User: The target is bacterial large ribosomal subunit protein uL29: MNADELRSLEVVDLEAKVKALEEDLFKVRFQHATAQLSDTSKIGKAKRLLARARTLLAERKAAAAS

The starting antibody Fv, numbered sequentially along each chain, is: VH: EVKLQESGPGLVAPSQSLSITCTVSGFSLTDYDVNWVRQPPGKGLEWLGMIDLDGDAYYNSALKSRLSISKDNSKSQVFLKMNSLQTDDTARYYCARFLVKDGNWLTTYWGQGTSVTVSS VL: DIELTQSPASLAVSLGQRATISCRASKSLTGFAGIMMFWYQQKPGQPPKLLIYLVSNRASGVPDRFWGSGSGTDFTLNIHPVEEEDAATYYCQHIGLDYTTFGAGTKLEIK

Predicted complex (target, then binder):
Amino acid sequence: MNADELRSLEVVDLEAKVKALEEDLFKVRFQHATAQLSDTSKIGKAKRLLARARTLLAERKAAAAS
Amino acid sequence: EVKLQESGPGLVAPSQSLSITCTVSGFSLTDYDVNWVRQPPGKGLEWLGMIDLDGDAYYNSALKSRLSISKDNSKSQVFLKMNSLQTDDTARYYCARFLVKDGNWLTTYWGQGTSVTVSS
Amino acid sequence: DIELTQSPASLAVSLGQRATISCRASKSLTGFAGIMMFWYQQKPGQPPKLLIYLVSNRASGVPDRFWGSGSGTDFTLNIHPVEEEDAATYYCQHIGLDYTTFGAGTKLEIK
């Protein structure tokens, strides 16, 4: 999912997406630890996507509060 | 062979800062996370924080305002800093690696720990 | 964050008997990659040693007399038969995405 797709989500859907991305990151980290994956590029990608989603959610919550 | 070794000051005065270095070998800090855990004498384990492979640090929320974790990948060193020490910060401080694959099993690696006493 | 409550704080068990140590999580533990519940043994003057990973898997070199079980909020470590070398403190651990938490520990003494 890209930045434009994240921006199109309502706050409730963005909260759910953040939770799903946390689970994806955890899965990839665990696969790295247990499945002998030496390539960390999936971890970096999952971290960046989660960070972007969290930033958008925080911005929208701040805008809603004002 | 995976090894972690802590090095710290031993004795620190109250209100001062603590600096501990974890030197690692047998793995690259660009690939794996390193955690910090402390244990006061006769008490349980308390997680302090971690630094991930990308250099992002995460902290125990109760201690976050006093902690800083950083690393130098090229020197294979992870650094823990803690400000405003009090006597209840007296503990053995460990660095550790969790979720480590060893053949078909998981394991953990811990340093031996370094003792820090906060006393005037 | 998840809190872990261990019980009992200490217990004394005769050689050959069963020791059961409980760890209760403040929220149900879930995980599509497995439940992130771990058990450690610590002897005085030593760092903790991993015994059980992902609820029920023994770490390398851990004898069959150690086993873990549980789901949801309730997890146990069992030792049977208890041997002299098992005198130690035992900790449960949960690993979250960006945090880790430990139980307060259970001290096992051999009568």
């Amino acid at each position: 999912m890209n930045a434009d797709e994240l921006r199109s989500l309502e706050v409730v859907d963005l909260e759910a997406k953040v939770k799903a991305l946390e689970e994806d990151l955890f899965k990839v980290r665990f696969q790295h630890a247990t499945a002998q994956l030496s390539d960390t590029s999936k971890i970096g990608k999952a971290k960046r996507l989660l960070a972007r989603a969290r930033t958008l959610l925080a911005e929208r919550k701040a805008a809603a509060a004002s | 062979e995976v090894k972690l070794q802590e090095s710290g000051p031993g004795l620190v005065a109250p209100s001062q800062s603590l600096s501990i270095t974890c030197t690692v070998s047998g793995f690259s800090l660009t690939d794996y996370d390193v955690n910090w855990v402390r244990q006061p004498p006769g008490k349980g384990l308390e997680w302090l924080g971690m630094i991930d492979l990308d250099g992002d640090a995460y902290y125990n929320s109760a201690l976050k305002s006093r902690l800083s974790i950083s690393k130098d990948n090229s020197k294979s060193q992870v650094f823990l800093k803690m400000n405003s020490l009090q006597t209840d910060d007296t503990a053995r401080y460990y660095c550790a690696r969790f979720l480590v694959k060893d053949g078909n099993w998981l394991t953990t690696y811990w340093g031996q720990g370094t003792s820090v006493t906060v006393s005037s | 964050d998840i809190e872990l409550t261990q019980s009992p704080a200490s217990l004394a068990v005769s050689l050959g008997q069963r020791a059961t140590i409980s760890c209760r999580a403040s929220k149900s533990l879930t995980g599509f990659a497995g439940i992130m519940m771990f058990w450690y043994q610590q002897k005085p003057g030593q760092p903790p040693k991993l015994l059980i990973y992902l609820v029920s898997n023994r770490a390398s070199g851990v004898p069959d007399r150690f086993w873990g079980s549980g789901s949801g909020t309730d997890f146990t470590l069992n030792i049977h038969p208890v041997e002299e070398e098992d005198a130690a403190t035992y900790y449960c651990q949960h690993i979250g995405l960006d945090y880790t938490t430990f139980g307060a520990g259970t001290k096992l003494e051999i009568k």

Model: Every structure and binding outcome here is computed, not measured.

User: Is VH Lys101→Ala worth synthesizing for tighter binding?

Model: Likely yes; predicted binding improves, making this the running best. Both side chains rest against target Thr34 from CDR-H3, so the long, charged lysine seems unnecessary. Elsewhere, VL Phe32 gains a backbone hydrogen bond to target Glu23, while VH Leu53 leaves target Thr40 and VL Ala33 leaves target Phe30.

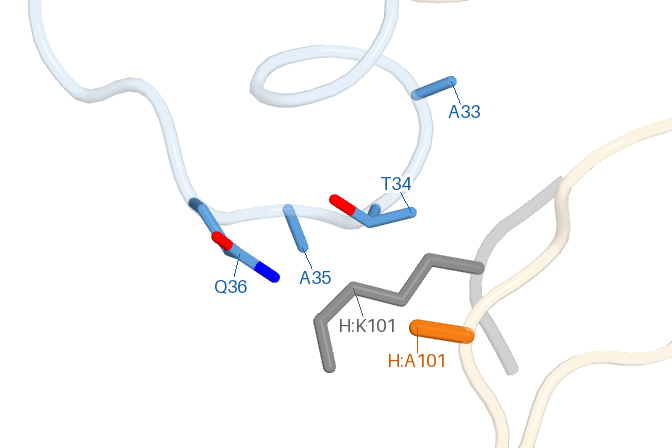
VH Lys101→Ala, old side chain gray and new orange, with target Ala33, Thr34, Ala35 and Gln36 in blue. These views use one predicted model apiece and draw its polar contacts as dashes; the text follows the consensus of the predictions, so the two can differ.

User: Does VH Tyr32→Arg + VH Leu53→Phe outperform the running best?

Model: It is predicted to, and both mutations carry forward. In CDR-H1, arginine replaces tyrosine's packing against target His32 and Ala33 with a hydrogen bond to that histidine's backbone. In CDR-H2, phenylalanine keeps leucine's contacts with target His32 and Ile43, and VH Tyr58 now meets target Arg29. This variant alone cannot apportion credit.

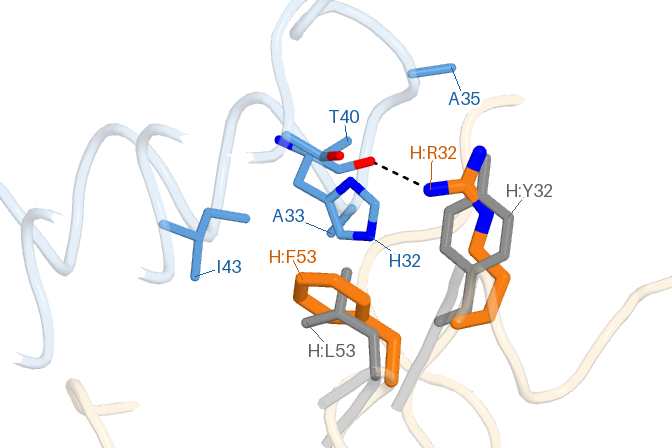
VH Tyr32→Arg + VH Leu53→Phe with target His32, Ala33 and Ile43.

User: Does VL Ala33→His + VL Leu97→Lys hold the target more tightly?

Model: Seemingly not; its predicted grip loosens greatly. Alanine only grazes target Phe26, whereas leucine, in CDR-L3, lies against target Glu22, Leu25 and Phe26. The variant cannot be placed reliably, so blaming a charge on this largely nonpolar patch is conjecture.

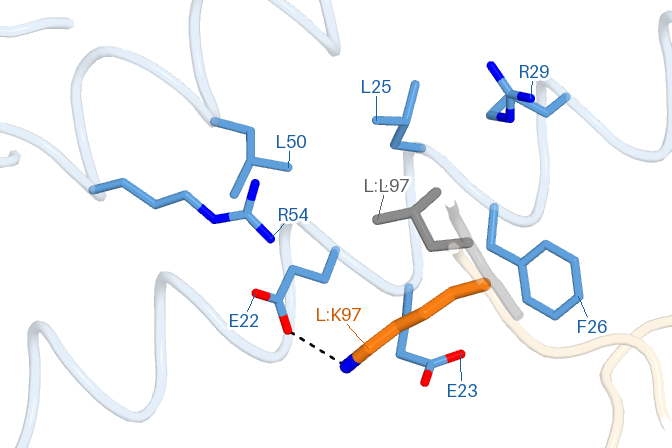
VL Leu97→Lys with target Glu22, Leu25 and Phe26.

User: Is VH Leu99→Asn + VL Phe32→Gly predicted to strengthen or weaken binding?

Model: Predicted to weaken it. Asparagine keeps leucine's contact with target Phe30 but loses target Ala33. In CDR-L1, glycine gives up packing against target Phe26, Lys27 and Phe30, plus the backbone bond to Glu23. Lost nonpolar contact is a plausible cause, through either mutation.

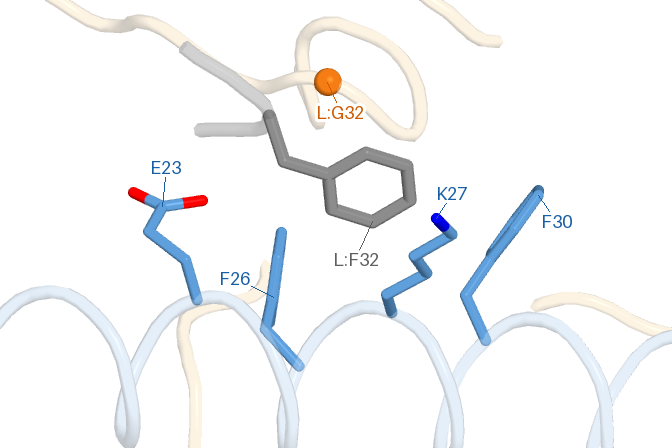
VL Phe32→Gly with target Glu23, Phe26, Lys27 and Phe30.

User: Is VL Phe32→Tyr worth making?

Model: No, it is expected to bind worse. Tyrosine still meets target Lys27 and Phe30 and bonds to the Lys27 backbone, but loses the Phe26 packing and Glu23 bond. VL Ala33 also replaces VL Leu54 against target Phe30. The hydroxyl may shift the ring from a better position.

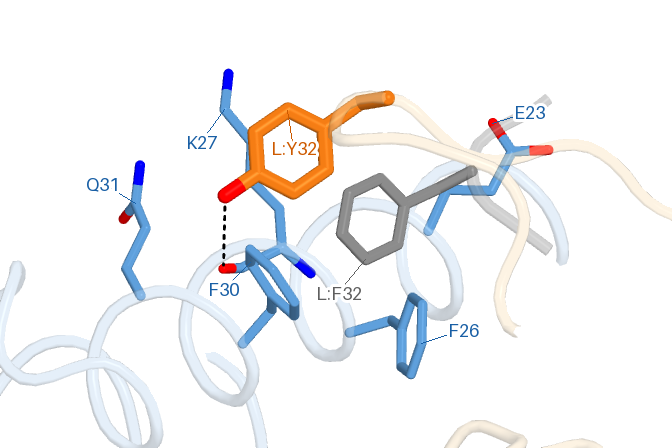
VL Phe32→Tyr with target Glu23, Phe26, Lys27 and Phe30.

User: Would VH Asp54→Gln + VH Trp105→His outperform the running best?

Model: Yes, in the prediction, and it becomes the running best. Glutamine turns aspartate's salt bridge with target Lys47 into a hydrogen bond, perhaps easing charge crowding beside VH Asp52 and Asp56. Neither residue at VH 105 touches the target steadily, but either mutation could be responsible.

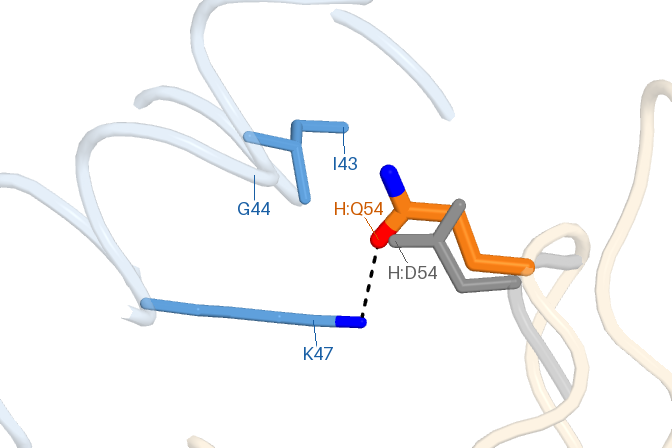
VH Asp54→Gln with target Ile43, Gly44 and Lys47.

User: Does VH Phe53→Tyr grip more tightly?

Model: Seemingly not; the modelled grip loosens. Both rings contact target His32 and Ile43, but tyrosine trades packing against target Thr40 for a hydrogen bond to its backbone. That bond may not repay the cost of taking a hydroxyl out of water.

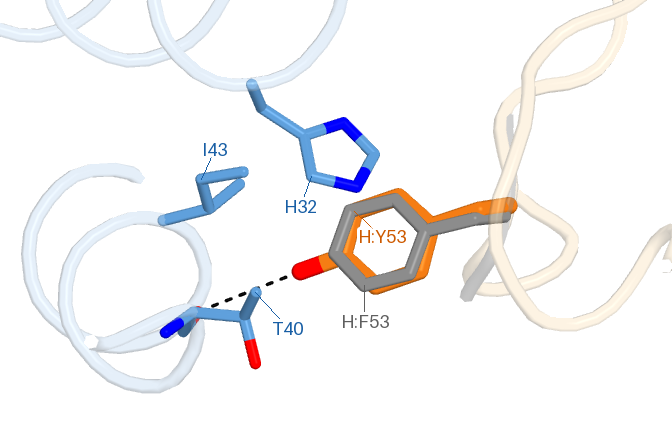
VH Phe53→Tyr with target His32, Thr40 and Ile43.

User: Does VL Ile95→Glu strengthen or weaken binding?

Model: It is predicted to weaken it. Both residues merely brush target Phe26, so the contacts do not explain this. A charge might unsettle CDR-L3.

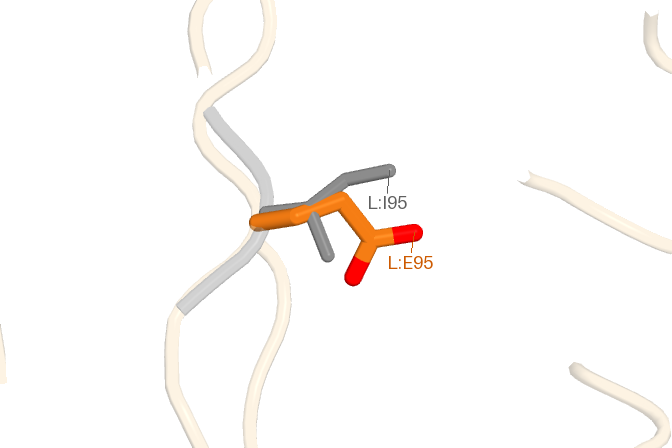
VL Ile95→Glu, with no target residue close enough to draw.

User: Is VH Arg32→Tyr worth synthesizing?

Model: No, predicted binding is worse. Restoring tyrosine removes the bond to the target His32 backbone and leaves only glancing contact with His32, Ala33 and Ala35. VL Leu97 also loses a backbone hydrogen bond to target Arg29. This reversal suggests that arginine contributes in its own right.

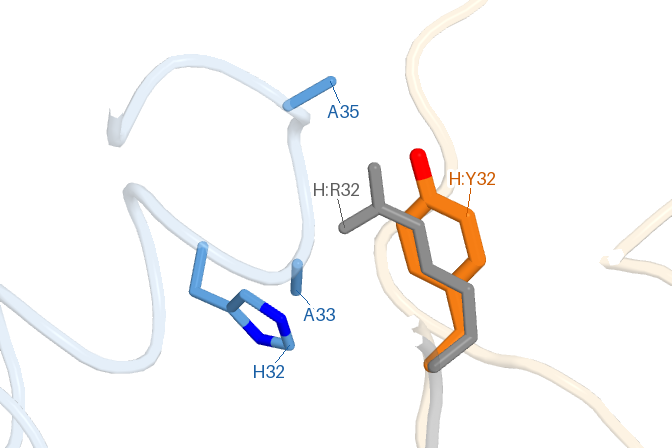
VH Arg32→Tyr with target His32, Ala33 and Ala35.

User: Does VL Gly31→Asp + VL Leu97→Ile outperform the running best?

Model: No, it is predicted to underperform by a wide margin. Aspartate loses glycine's faint contact with target Glu23, possibly through charge repulsion. Isoleucine retains leucine's packing partners but lacks the backbone bond to target Arg29. Either change could matter.

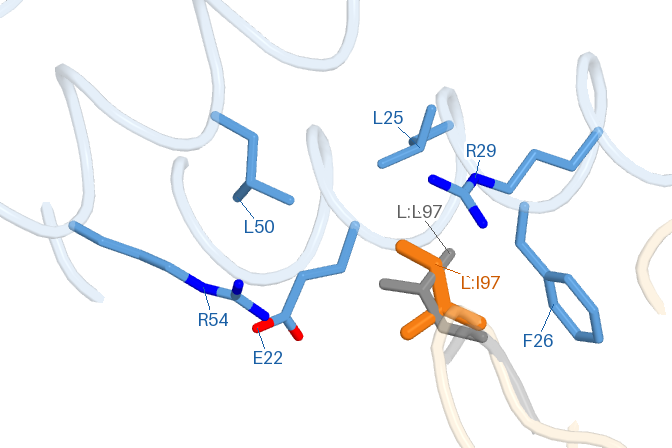
VL Leu97→Ile with target Glu22, Leu25, Phe26 and Arg29.

User: Does VL Gly96→Leu + VL Leu97→Lys hold on more tightly?

Model: Seemingly not; its computed hold is far weaker. The new leucine presses against target Phe26, which glycine only skims, while lysine loses target Leu25. Poorer nonpolar contact or reduced loop flexibility may outweigh the added packing.

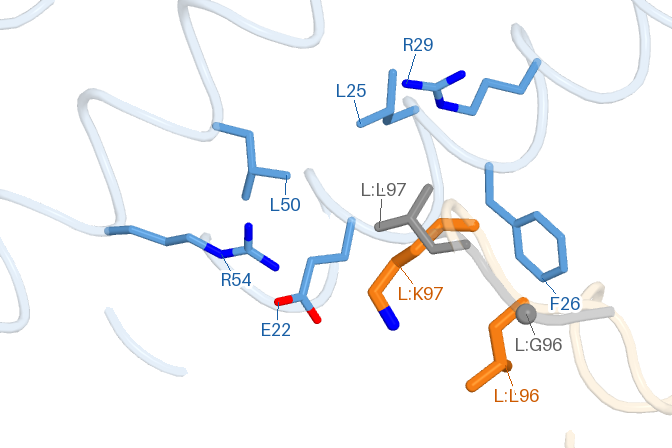
VL Gly96→Leu + VL Leu97→Lys with target Glu22, Leu25 and Phe26.

User: Which way does VH Asp31→Leu + VL Gly96→Val move binding?

Model: It is predicted to weaken it greatly. VH 31 keeps its backbone bond to target His32, and VL 96 still hardly reaches target Phe26. Target Arg29 gains a salt bridge with VH Asp33 but loses its hydrogen bond and packing with VH Tyr58, so the harm may be indirect.

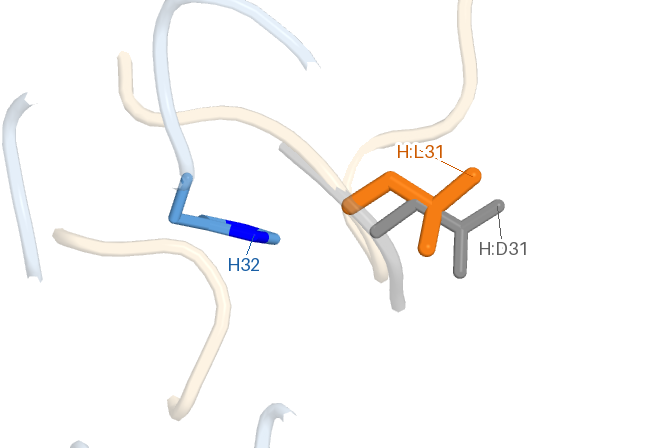
VH Asp31→Leu with target His32.

User: Is VL Ile95→Leu + VL Leu97→Ile worth making for tighter binding?

Model: No, it is expected to bind far worse. Both positions keep their contacts, while VL Ala33 gains packing with target Phe26 and VH Tyr58 loses packing with target Arg29. That scarcely explains so large a drop; side-chain branching may matter to the loop's shape.

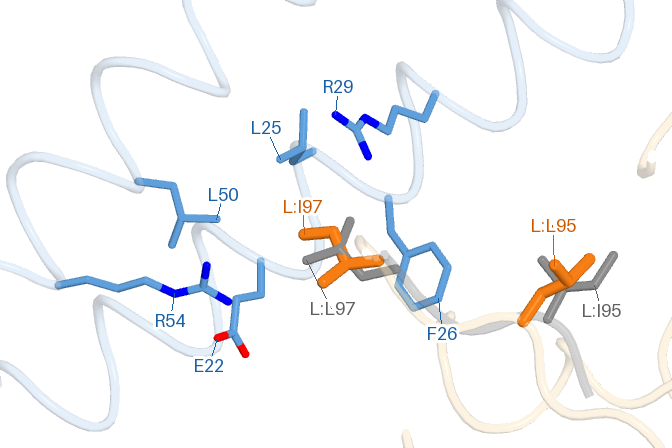
VL Ile95→Leu + VL Leu97→Ile with target Leu25, Phe26 and Arg29.

User: Does VH Leu99→Val outperform the running best?

Model: No, predicted performance is on par, and leucine stays. Both reach target Phe30 and Ala33 from CDR-H3, so a smaller aliphatic side chain appears sufficient.

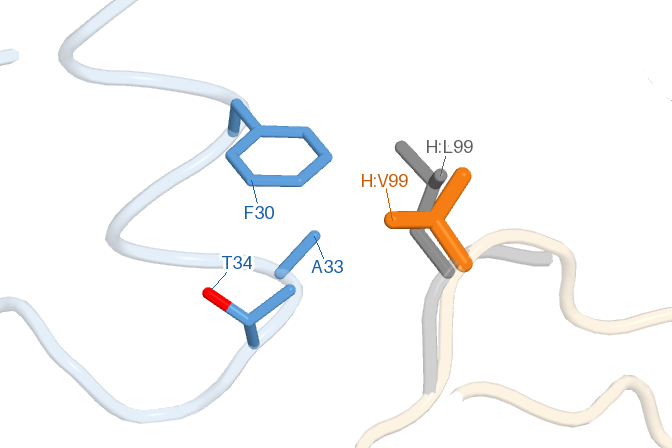
VH Leu99→Val with target Phe30, Ala33 and Thr34.

User: Does VH Leu99→Tyr hold the target more tightly?

Model: Seemingly not; its predicted grip loosens. Tyrosine also contacts target Phe30 and Ala33, and VH Arg32 gains a hydrogen bond to target His32, but VH Tyr58 stops packing against target Arg29. The ring may be too bulky or polar for a site that accepts leucine and valine.

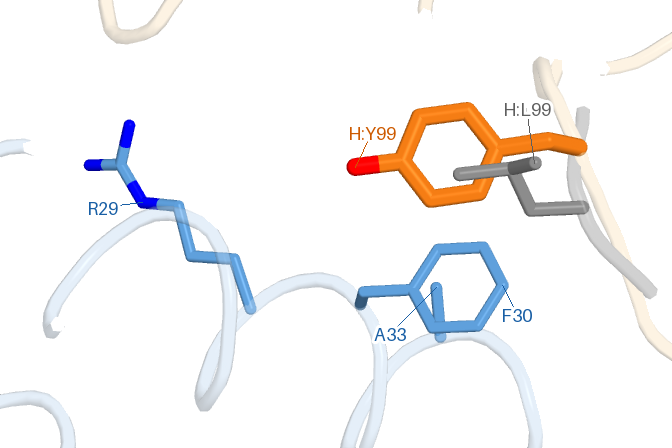
VH Leu99→Tyr with target Arg29, Phe30 and Ala33.

User: Does VL Met36→Asn + VL Leu97→His strengthen or weaken binding?

Model: It is predicted to weaken it. Methionine spans target Phe26 and Phe30, whereas the shorter, polar asparagine reaches only Phe26. Histidine keeps leucine's contacts and adds a hydrogen bond to target Arg54, which apparently cannot compensate for replacing two nonpolar side chains.

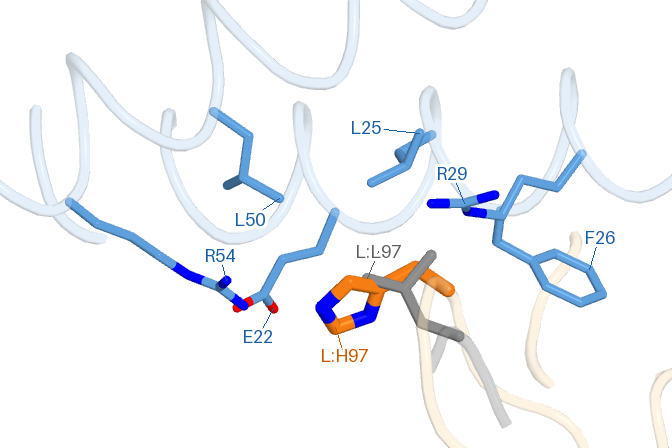
VL Leu97→His with target Leu25, Phe26, Arg29 and Arg54.

User: Is VH Leu106→Val + VL Gly96→Pro worth synthesizing?

Model: No, predicted binding is far worse. Leucine, in CDR-H3, covers target Phe30 and Thr34, while valine only grazes Thr34. Proline, like glycine, hardly meets target Phe26, but VL Leu97 loses its backbone bond to target Arg29. Shorter reach and a stiffer loop could both contribute.

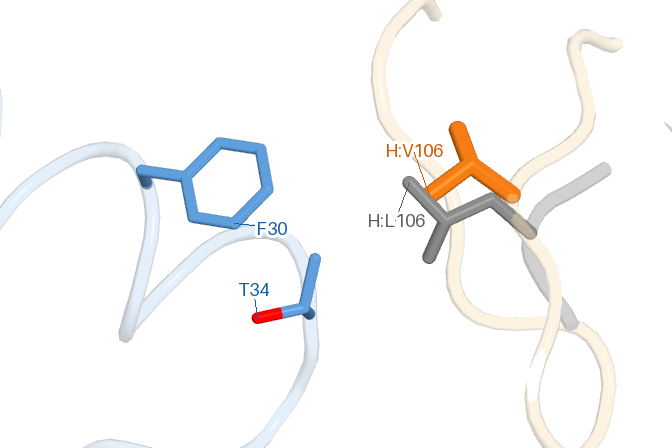
VH Leu106→Val with target Phe30 and Thr34.

User: Which design is best overall?

Model: The one carrying VH Tyr32→Arg + Leu53→Phe + Asp54→Gln + Lys101→Ala + Trp105→His, with VL unchanged. It is predicted to bind far better than the start, with moderate confidence in its interface.

Its sequence is: VH: EVKLQESGPGLVAPSQSLSITCTVSGFSLTDRDVNWVRQPPGKGLEWLGMIDFQGDAYYNSALKSRLSISKDNSKSQVFLKMNSLQTDDTARYYCARFLVADGNHLTTYWGQGTSVTVSS VL: DIELTQSPASLAVSLGQRATISCRASKSLTGFAGIMMFWYQQKPGQPPKLLIYLVSNRASGVPDRFWGSGSGTDFTLNIHPVEEEDAATYYCQHIGLDYTTFGAGTKLEIK

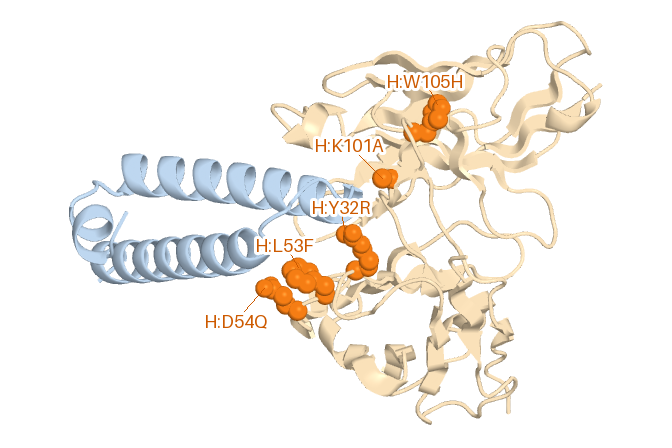
The final complex, target pale blue and binder pale orange, with side chains that differ from the start as orange spheres.

User: What does this target want from a binder?

Model: The predictions favor nonpolar cover for the helical face bearing target Leu25, Phe26 and Phe30. That comes from VL Phe32, Met36, Leu54 and Leu97, VH Leu106, and leucine or valine at VH 99. Nearby, VH Phe53 lies against target His32, Thr40 and Ile43, and alanine is preferred to lysine at VH 101, beside target Thr34.

For polar contacts, they favor VH Arg32 bonding to the target His32 backbone. The best design also meets target Arg29 with VH Asp52 and Tyr58, and target Lys47 with VH Asp52, Asp56 and neutral Gln54.

They disfavor tyrosine at VL 32 and at VH 32, 53 and 99, and glutamate at VL 95; a new hydrogen bond does not guarantee a gain. VL Gly96 and Leu97 look best left alone, since every variant changing either is predicted to bind worse, usually far worse, although neither is ever mutated by itself.